The target is a DM2 domain-containing protein from Erythrobacteraceae.

Target sequence: MAGKNNALQKPVNVSSELQAVIGVATATRAQVTSKVWEYIKANGLQDSKDKRQINPDAKLGAVVGKDQLSMFKMTAAVSKHLS

Starting binder sequence: SNLSPEEIARRALAFAEQAEMASEIYLEAIRNYIAEGKKELALDMQEFAVEEYEEFIEKLEKAEGAKKLEKYIKEIQKLLDQAKELKKQIMALN

Predicted structure:
Amino acid sequence: MAGKNNALQKPVNVSSELQAVIGVATATRAQVTSKVWEYIKANGLQDSKDKRQINPDAKLGAVVGKDQLSMFKMTAAVSKHLS
Amino acid sequence: SNLSPEEIARRALAFAEQAEMASEIYLEAIRNYIAEGKKELALDMQEFAVEEYEEFIEKLEKAEGAKKLEKYIKEIQKLLDQAKELKKQIMALN
Repeated sequence: MAGKNNALQKPVNVSSELQAVIGVATATRAQVTSKVWEYIKANGLQDSKDKRQINPDAKLGAVVGKDQLSMFKMTAAVSKHLS
Repeated sequence: SNLSPEEIARRALAFAEQAEMASEIYLEAIRNYIAEGKKELALDMQEFAVEEYEEFIEKLEKAEGAKKLEKYIKEIQKLLDQAKELKKQIMALN
């Protein structure tokens, strides 16, 4: 428990593609998720019929792929852009 | 699909590990929104997280080798309870 909380507090480097979405070069994993969620809401990327699905635009698509995907799958795709 | 039972179990364990990690990330993201006073975003993320955690638990309970996944189910259940408790804090924001 405590060790996992420490890892969540550690800033990670953000790829250039993901920086285009969230606007920062370093952040914690939770901050990255928060900023991606803000981007999704601001750009209306939730599917109108199933709000649990995301329809990426061009910028987000460079990170997570162009096809519709769930928030869970998006979290996994985003993590590949963190180092 | 022609996956062996061992391969199905390995994939279920990988899913469990990823779901537990995602669940911790979502909870901390909610906490960040609360700390920033972003009520609508916090509530939106909290509602998504609760639904995601319930779905994770359901999938893990039905998975091949589910007994080996019990520690992940218990951990995600704890995070679900915490997310439900955070709703009180969110609703108290202005």

The structures and binding effects described here are all computed, so they are plausible guesses from a model and not measurements.

## Candidate 1: positions 15 and 19

Binder Phe15 changes to Trp and Ala19 to Gly. In the starting design, the first parent, Phe15 rests against target Phe72, which Ala19 only grazes. The predicted effect is neutral, so the parent stays. Trp15 holds no lasting contact, but binder Tyr26 now reaches target Phe72, which may compensate.

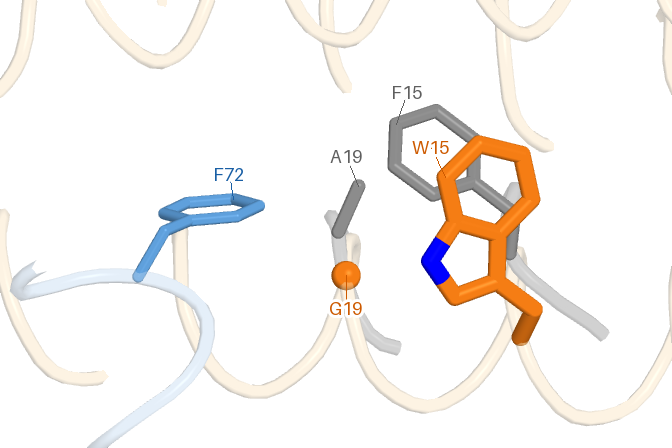
Phe15 to Trp and Ala19 to Gly near target Phe72, with old side chains gray, new ones orange and target residues blue. Only one of the repeated predictions is pictured each time, with dashes for its possible hydrogen bonds; only those that persist from model to model count as bonds in the text.

## Candidate 2: positions 18 and 78

The edits are Gln18 to Leu, at another contact with target Phe72, and Lys78 to Glu, away from the interface. The calculation shows no preference, and neither is kept. Leu18 touches target Phe72 and Ala76, a reasonable nonpolar match that brings no evident gain.

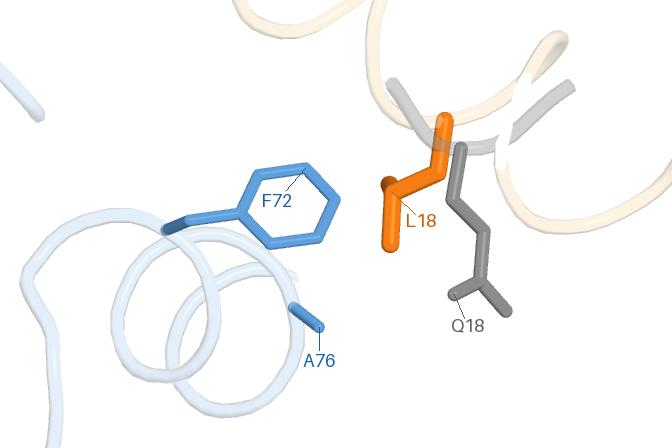
Gln18 to Leu beside target Phe72 and Ala76.

## Candidate 3: positions 15 and 19

Phe15 goes to Leu and Ala19 to Val, again altering the first helix where it meets target Phe72. The pair is predicted to destabilize the complex and is dropped. Neither new residue engages the target, and binder Gln18 also loses target Phe72. Thinner cover of that ring may be the cost.

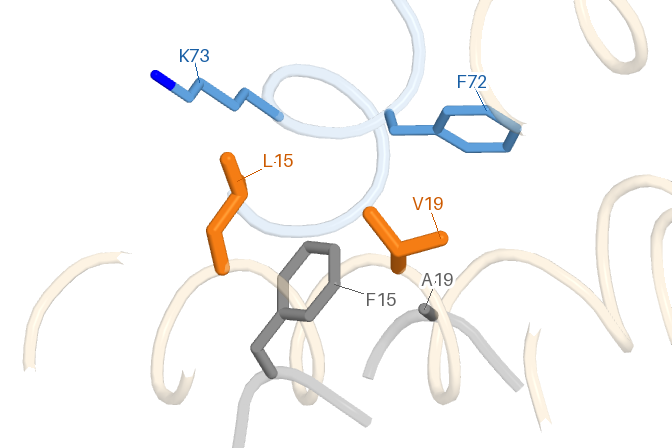
Phe15 to Leu and Ala19 to Val, with target Phe72 and Lys73.

## Candidate 4: positions 19 and 41

Ala19, at the edge of target Phe72, changes to Leu. Leu41, lying against target Glu38 and Lys41, changes to Tyr. Predicted stability is about the same, and the parent stands. Tyr41 adds target Trp37, while Leu19 takes over contact with target Phe72 from binder Phe15 and Gln18, apparently an even trade.

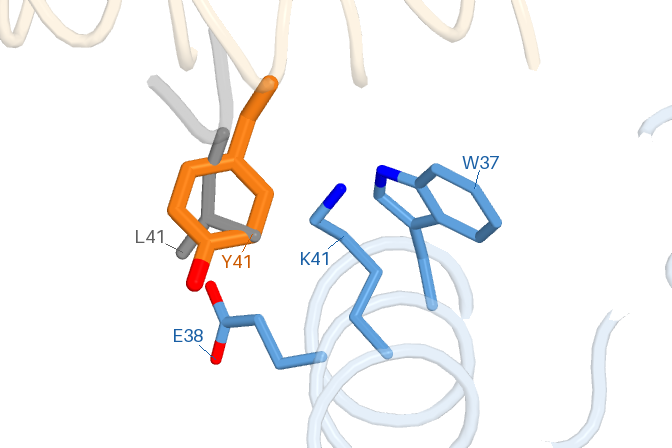
Leu41 to Tyr beside target Trp37, Glu38 and Lys41.

## Candidate 5: positions 15 and 38

This candidate combines Phe15 to Met, next to target Phe72, with Lys38 to Tyr, in a loop where the lysine forms a salt bridge with target Glu38. The calculation disfavors it. Both replacements lose hold of the target, so the missing aromatic contact, the missing charge pair or both could be responsible.

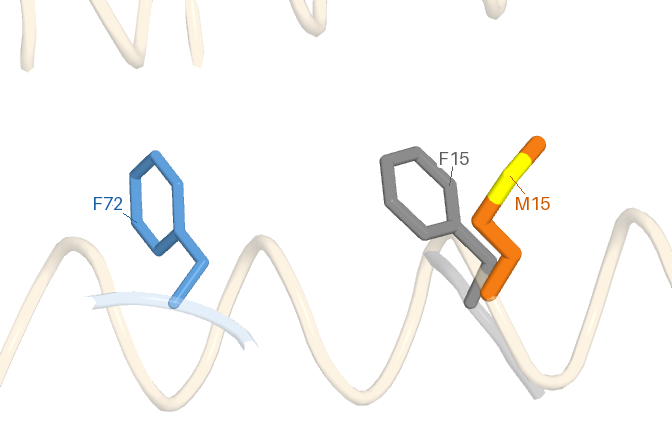
Phe15 to Met near target Phe72.

## Candidate 6: positions 19, 25 and 29

The edits are Ala19 to Asn, Ile25 to Asp and Ala29 to Val. Ala19 skims target Phe72, Ile25 sits against target Leu8, Arg29 and Thr33, and Ala29 meets target Ser34. The predicted effect is negative. Asn19 reaches target Phe72, Val29 contacts target Ala30 and Thr33, and Asp25 pairs with target Arg29. That salt bridge may not repay the loss of isoleucine's nonpolar surface, though no edit is isolated.

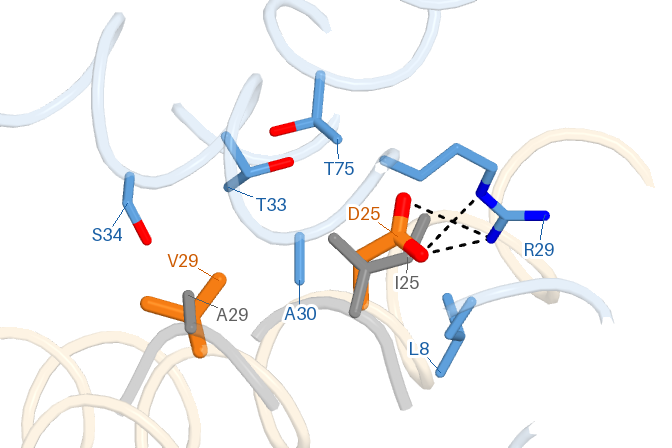
Ile25 to Asp and Ala29 to Val, with target Leu8, Arg29, Ala30, Thr33, Ser34 and Thr75.

## Candidate 7: positions 52 and 75

Glu52, salt-bridged to target Arg52, changes to Met, and Glu75, which brushes target Met1, changes to Ser. The calculation is indifferent, and the parent remains. Met52 only skims target Phe72 and Ser75 makes no contact, suggesting that this salt bridge is dispensable.

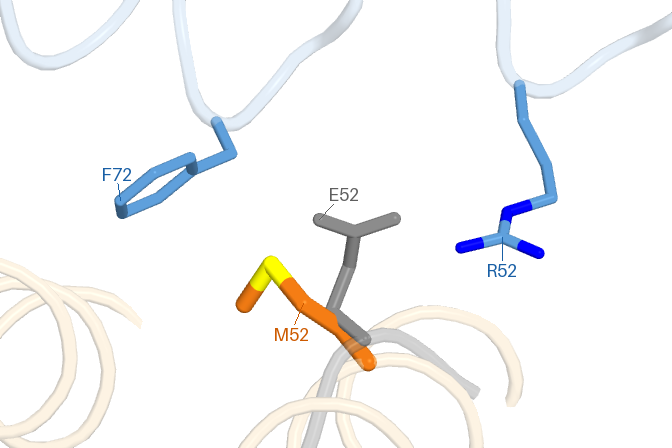
Glu52 to Met, with target Arg52 and Phe72.

## Candidate 8: positions 20 and 32

Glu20 changes to Phe and Asn32 to Leu. The glutamate forms a salt bridge with target Lys4, and the asparagine lightly touches target Ala30, Gln31 and Ser34. The pair is predicted to stabilize the complex and becomes the new parent. Phe20 has no stable partner, while Leu32 settles against target Ala30 and Gln31. Its nonpolar contact is the likelier explanation, but the edits are not tested separately.

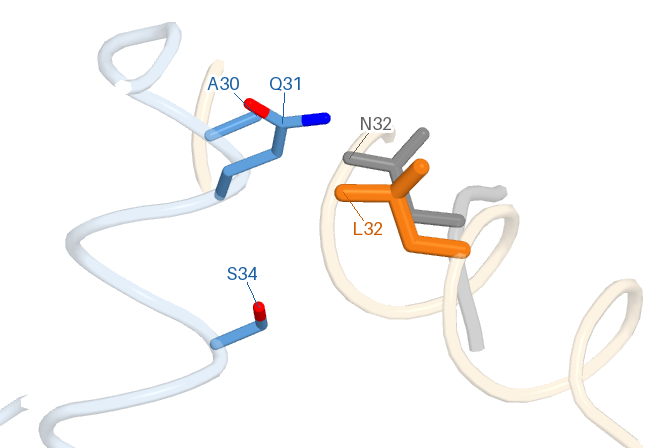
Asn32 to Leu beside target Ala30, Gln31 and Ser34.

## Candidate 9: positions 20, 21 and 72

Phe20 goes to Trp, Met21 to Ser and binder Tyr72 to Leu, all at sites without a persistent target contact. The candidate is disfavored and set aside. The new residues make no contact either, but binder Tyr26 loses its hydrogen bond to target Thr75, and Phe56 leaves target Phe72. The effect may be indirect, through the binder's own packing.

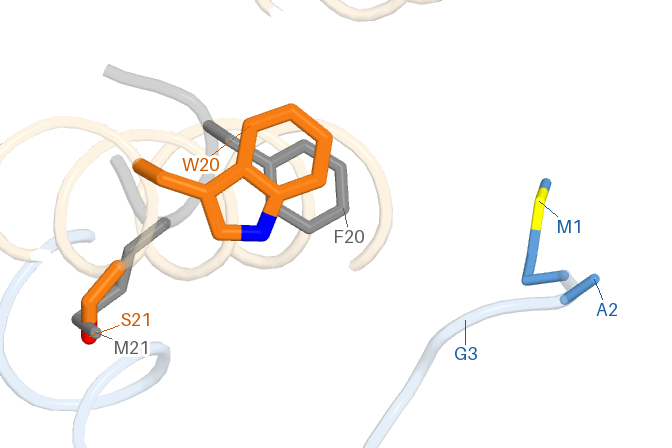
Phe20 to Trp and Met21 to Ser near target Met1, Ala2 and Gly3.

## Candidate 10: positions 21 and 24

Met21, free of the target, changes to Trp, and Glu24, which touches target Leu8 in this parent, changes to Val. No clear change is predicted, so neither is retained. Val24 keeps that contact and Trp21 reaches target Lys4, whose loop may be too mobile to reward it.

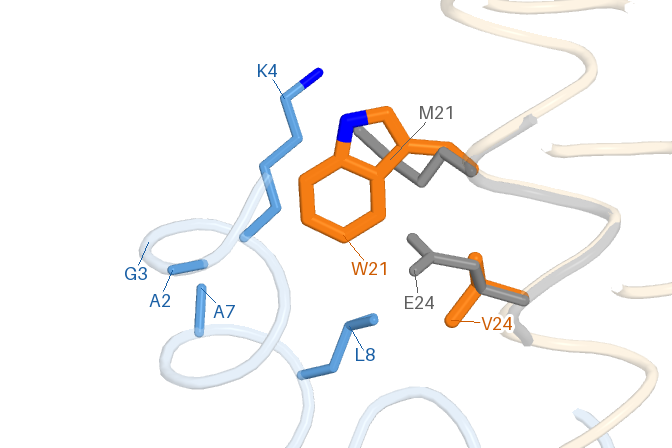
Met21 to Trp and Glu24 to Val, with target Lys4, Ala7 and Leu8.

## Candidate 11: positions 19 and 38

The edits are Ala19 to Pro, close to target Phe72, and Lys38 to Asn, at the salt bridge with target Glu38. The predicted effect is strongly negative. Both sites lose contact, the binder sits differently, and its Phe15 and Ala22 leave target Phe72. Proline lacks the backbone NH needed within a helix, so distortion is a likely cause, perhaps compounded by the lost charge pair.

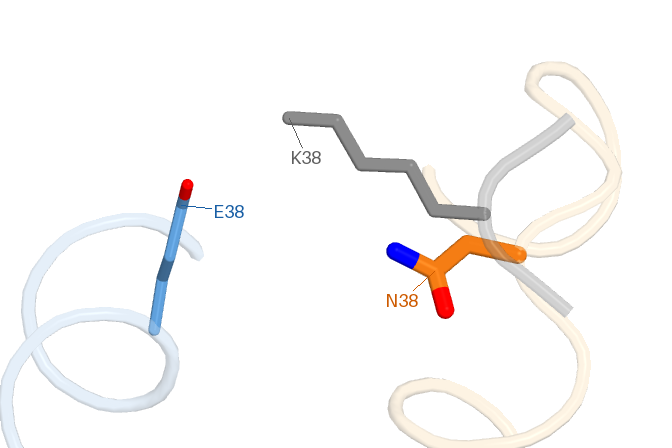
Lys38 to Asn near target Glu38.

## Candidate 12: positions 71, 72 and 75

In the binder's third helix, Lys71 changes to Ser, Tyr72 to Phe and Glu75 to Gln. None has a regular target partner in this parent. The predicted effect is negligible, and the parent is unchanged. Only Gln75 grazes the target, at Met1, consistent with a peripheral role for this helix.

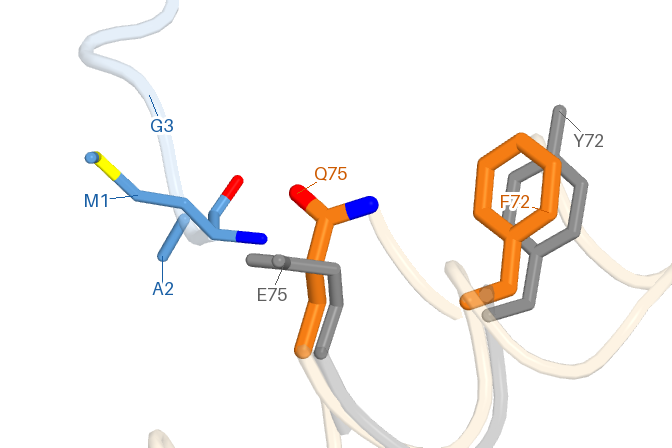
Binder Tyr72 to Phe and Glu75 to Gln near target Met1, Ala2 and Gly3.

## Candidate 13: positions 25 and 46

Ile25, against target Leu8, Arg29 and Thr33, changes to Thr, while binder Gln46, off the interface, changes to Glu. The calculation rates this level with the parent, which stays. Thr25 touches and hydrogen-bonds to target Thr33. Being branched and uncharged like isoleucine may make threonine an adequate substitute.

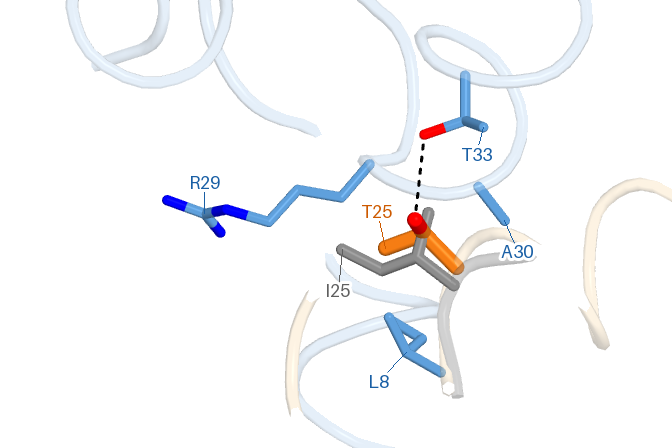
Ile25 to Thr, with target Leu8, Arg29, Ala30 and Thr33.

## Candidate 14: positions 41 and 56

Leu41 goes to Ala and Phe56 to Thr. The leucine lies against target Glu38 and Lys41, and the phenylalanine against target Phe72. Together they are predicted to destabilize the complex. The shorter side chains hardly reach target Lys41 and Phe72, so lost buried surface at either site probably matters.

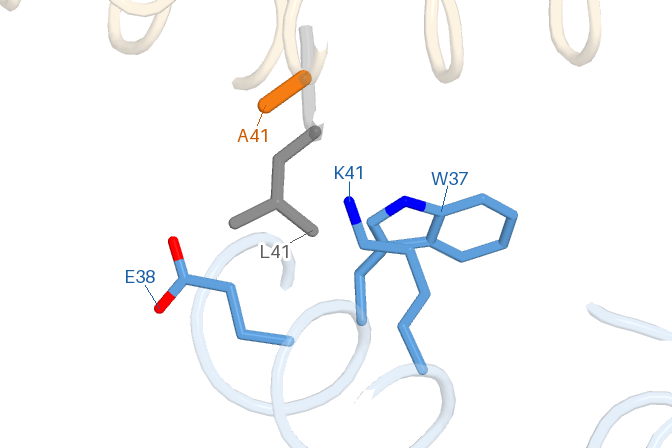
Leu41 to Ala beside target Trp37, Glu38 and Lys41.

## Candidate 15: positions 25, 32 and 44

The edits are Ile25 to His, Leu32 to His and Asp44 to Thr. Ile25 meets target Leu8, Arg29 and Thr33, and Leu32 meets target Ala30 and Gln31. Asp44 touches target Trp37 and forms a salt bridge with target Lys41. The calculation strongly disfavors the set. His25 and Thr44 hydrogen-bond to target Thr33 and Trp37, respectively, but His32 makes only glancing contact and the salt bridge is gone. The new bonds seemingly cannot offset these losses.

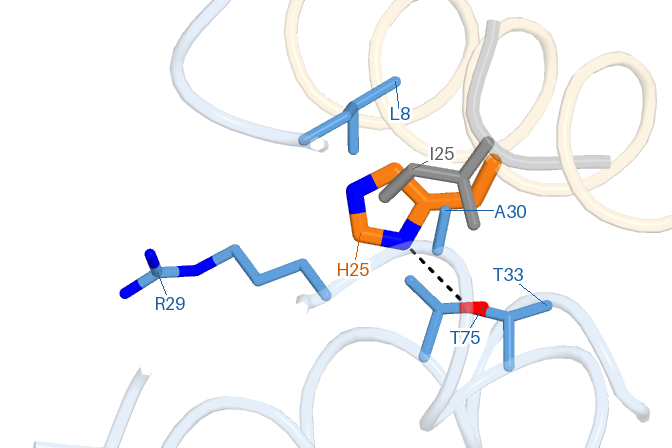
Ile25 to His, with target Leu8, Arg29, Ala30, Thr33 and Thr75.

## Candidate 16: positions 28, 33 and 52

Glu28 changes to Asp, Tyr33 to Arg and Glu52 to Leu. Glu28 touches target Ala30, and Glu52 pairs with target Arg52. Tyr33 lies across target Ser34, Trp37 and Glu38, hydrogen-bonding to the serine's backbone. A large destabilization is predicted. Arg33 keeps that bond and takes over the salt bridge to target Glu38 from binder Lys38, while Asp28 and Leu52 scarcely reach the target. Since Met is tolerated at 52, losing the tyrosine ring is a plausible but unproven cause.

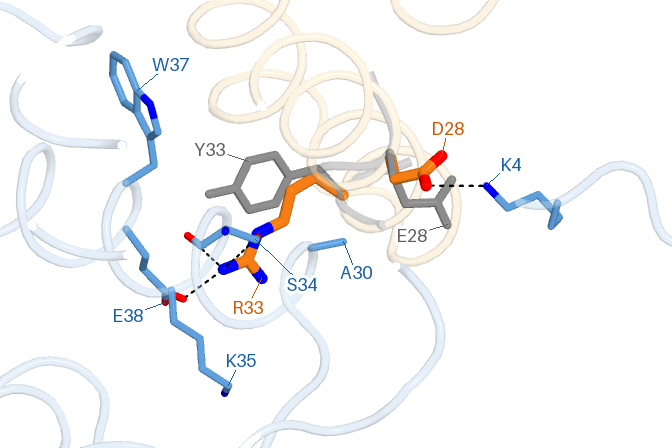
Tyr33 to Arg and Glu28 to Asp, with target Ala30, Ser34, Trp37 and Glu38.

## Candidate 17: positions 24 and 51

Glu24, beside target Leu8, changes to Gln, and Glu51, which skims target Arg52, changes to Gly. The predicted effect is neutral, and the parent is retained. The contacts are much as before, so neither negative charge appears essential.

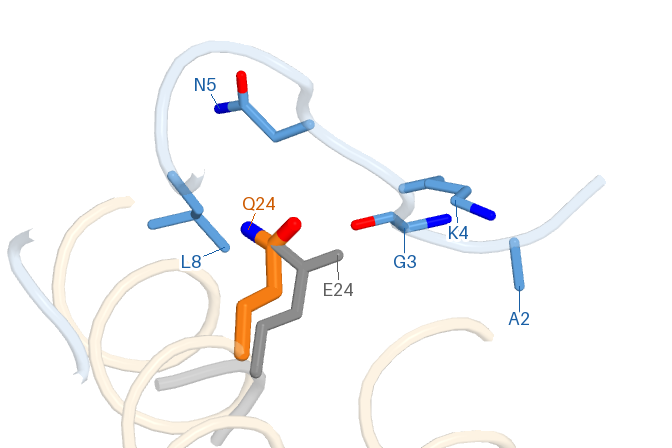
Glu24 to Gln, with target Lys4, Asn5 and Leu8.

## Candidate 18: positions 28 and 32

Glu28 goes to Pro and Leu32 to Val. Both touch target Ala30, and the leucine also meets target Gln31. The calculation finds little difference, so neither carries forward. Pro28 makes only light contact, while Val32 keeps leucine's partners and adds target Ser34, suggesting that a smaller aliphatic group suffices. The contacts do not explain why this helix proline is tolerated.

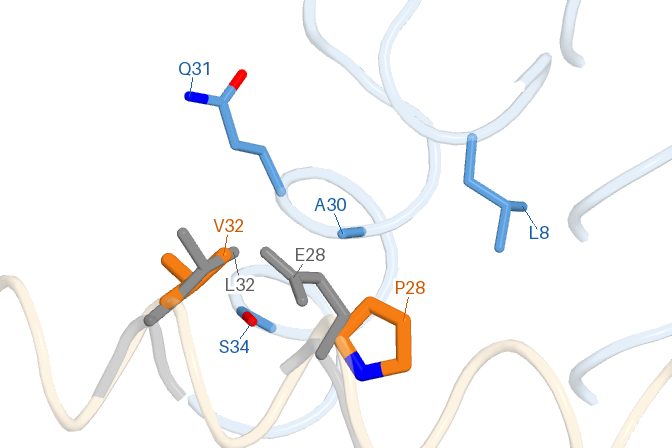
Glu28 to Pro and Leu32 to Val, with target Leu8, Ala30, Gln31 and Ser34.

## Candidate 19: positions 13, 48 and 51

The edits are Leu13 to Lys, Phe48 to Lys and Glu51 to Trp. Leu13 is off the interface, Phe48 contacts target Trp37, Arg52 and Met71, and Glu51 grazes target Arg52. The predicted effect is positive, and all three are kept. Lys13 stays clear of the target, Lys48 lies along target Trp37, Lys51 and Met71, and Trp51 rests on target Arg52. Binder Tyr26 and Asp44 gain hydrogen bonds to the target's Met71 backbone and Trp37, respectively. An indole against arginine suggests a cation–π interaction, although the credit cannot be assigned to one edit.

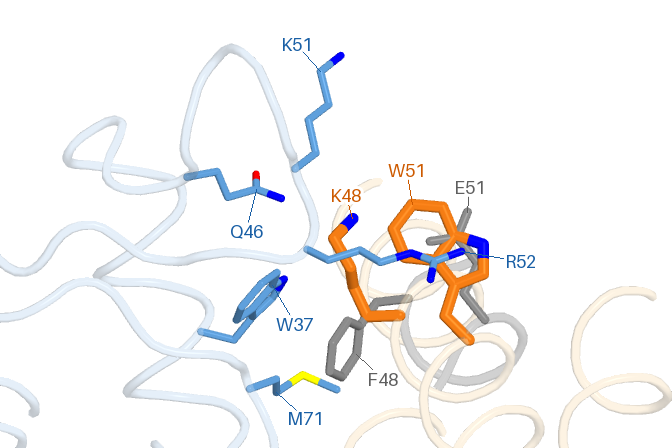
Phe48 to Lys and Glu51 to Trp, with target Trp37, Gln46, Lys51, Arg52 and Met71.

## What the target wants

The best design is candidate 19, which carries Leu13 to Lys, Glu20 to Phe, Asn32 to Leu, Phe48 to Lys and Glu51 to Trp. The calculation favors it over the start and models its interface confidently.

Final binder sequence: SNLSPEEIARRAKAFAEQAFMASEIYLEAIRLYIAEGKKELALDMQEKAVWEYEEFIEKLEKAEGAKKLEKYIKEIQKLLDQAKELKKQIMALN

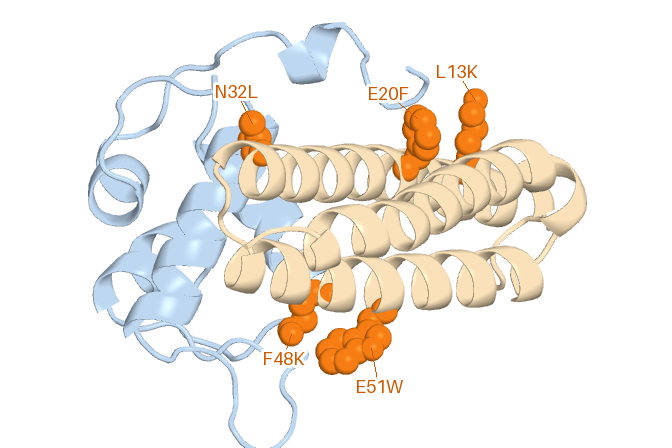
The final complex, with the target pale blue, the binder pale orange and side chains that differ from the start as orange spheres.

The predictions favor surrounding target Phe72 with binder Phe15, Gln18, Ala22 and Phe56, with Tyr26 hydrogen-bonding nearby to target Thr75 and the backbone. Along target residues 29 to 34, they favor a branched, uncharged residue at binder position 25, Leu or Val at 32, and Tyr at 33. Around target Trp37, Glu38 and Lys41, they favor binder Lys38, a bulky residue at 41, Asp44 and Met45. Near target Arg52, the preferred binder combination is Lys48 with Trp51.

Changes to avoid, each seen only alongside other edits, include Leu or Met at binder position 15, Pro at 19, Asp or His at 25, His at 32, Arg at 33, replacing Lys38 or Asp44, and shrinking 41 and 56. Overall, the predictions favor close nonpolar and aromatic contact, and extra hydrogen bonds or salt bridges do not reliably make up for its loss.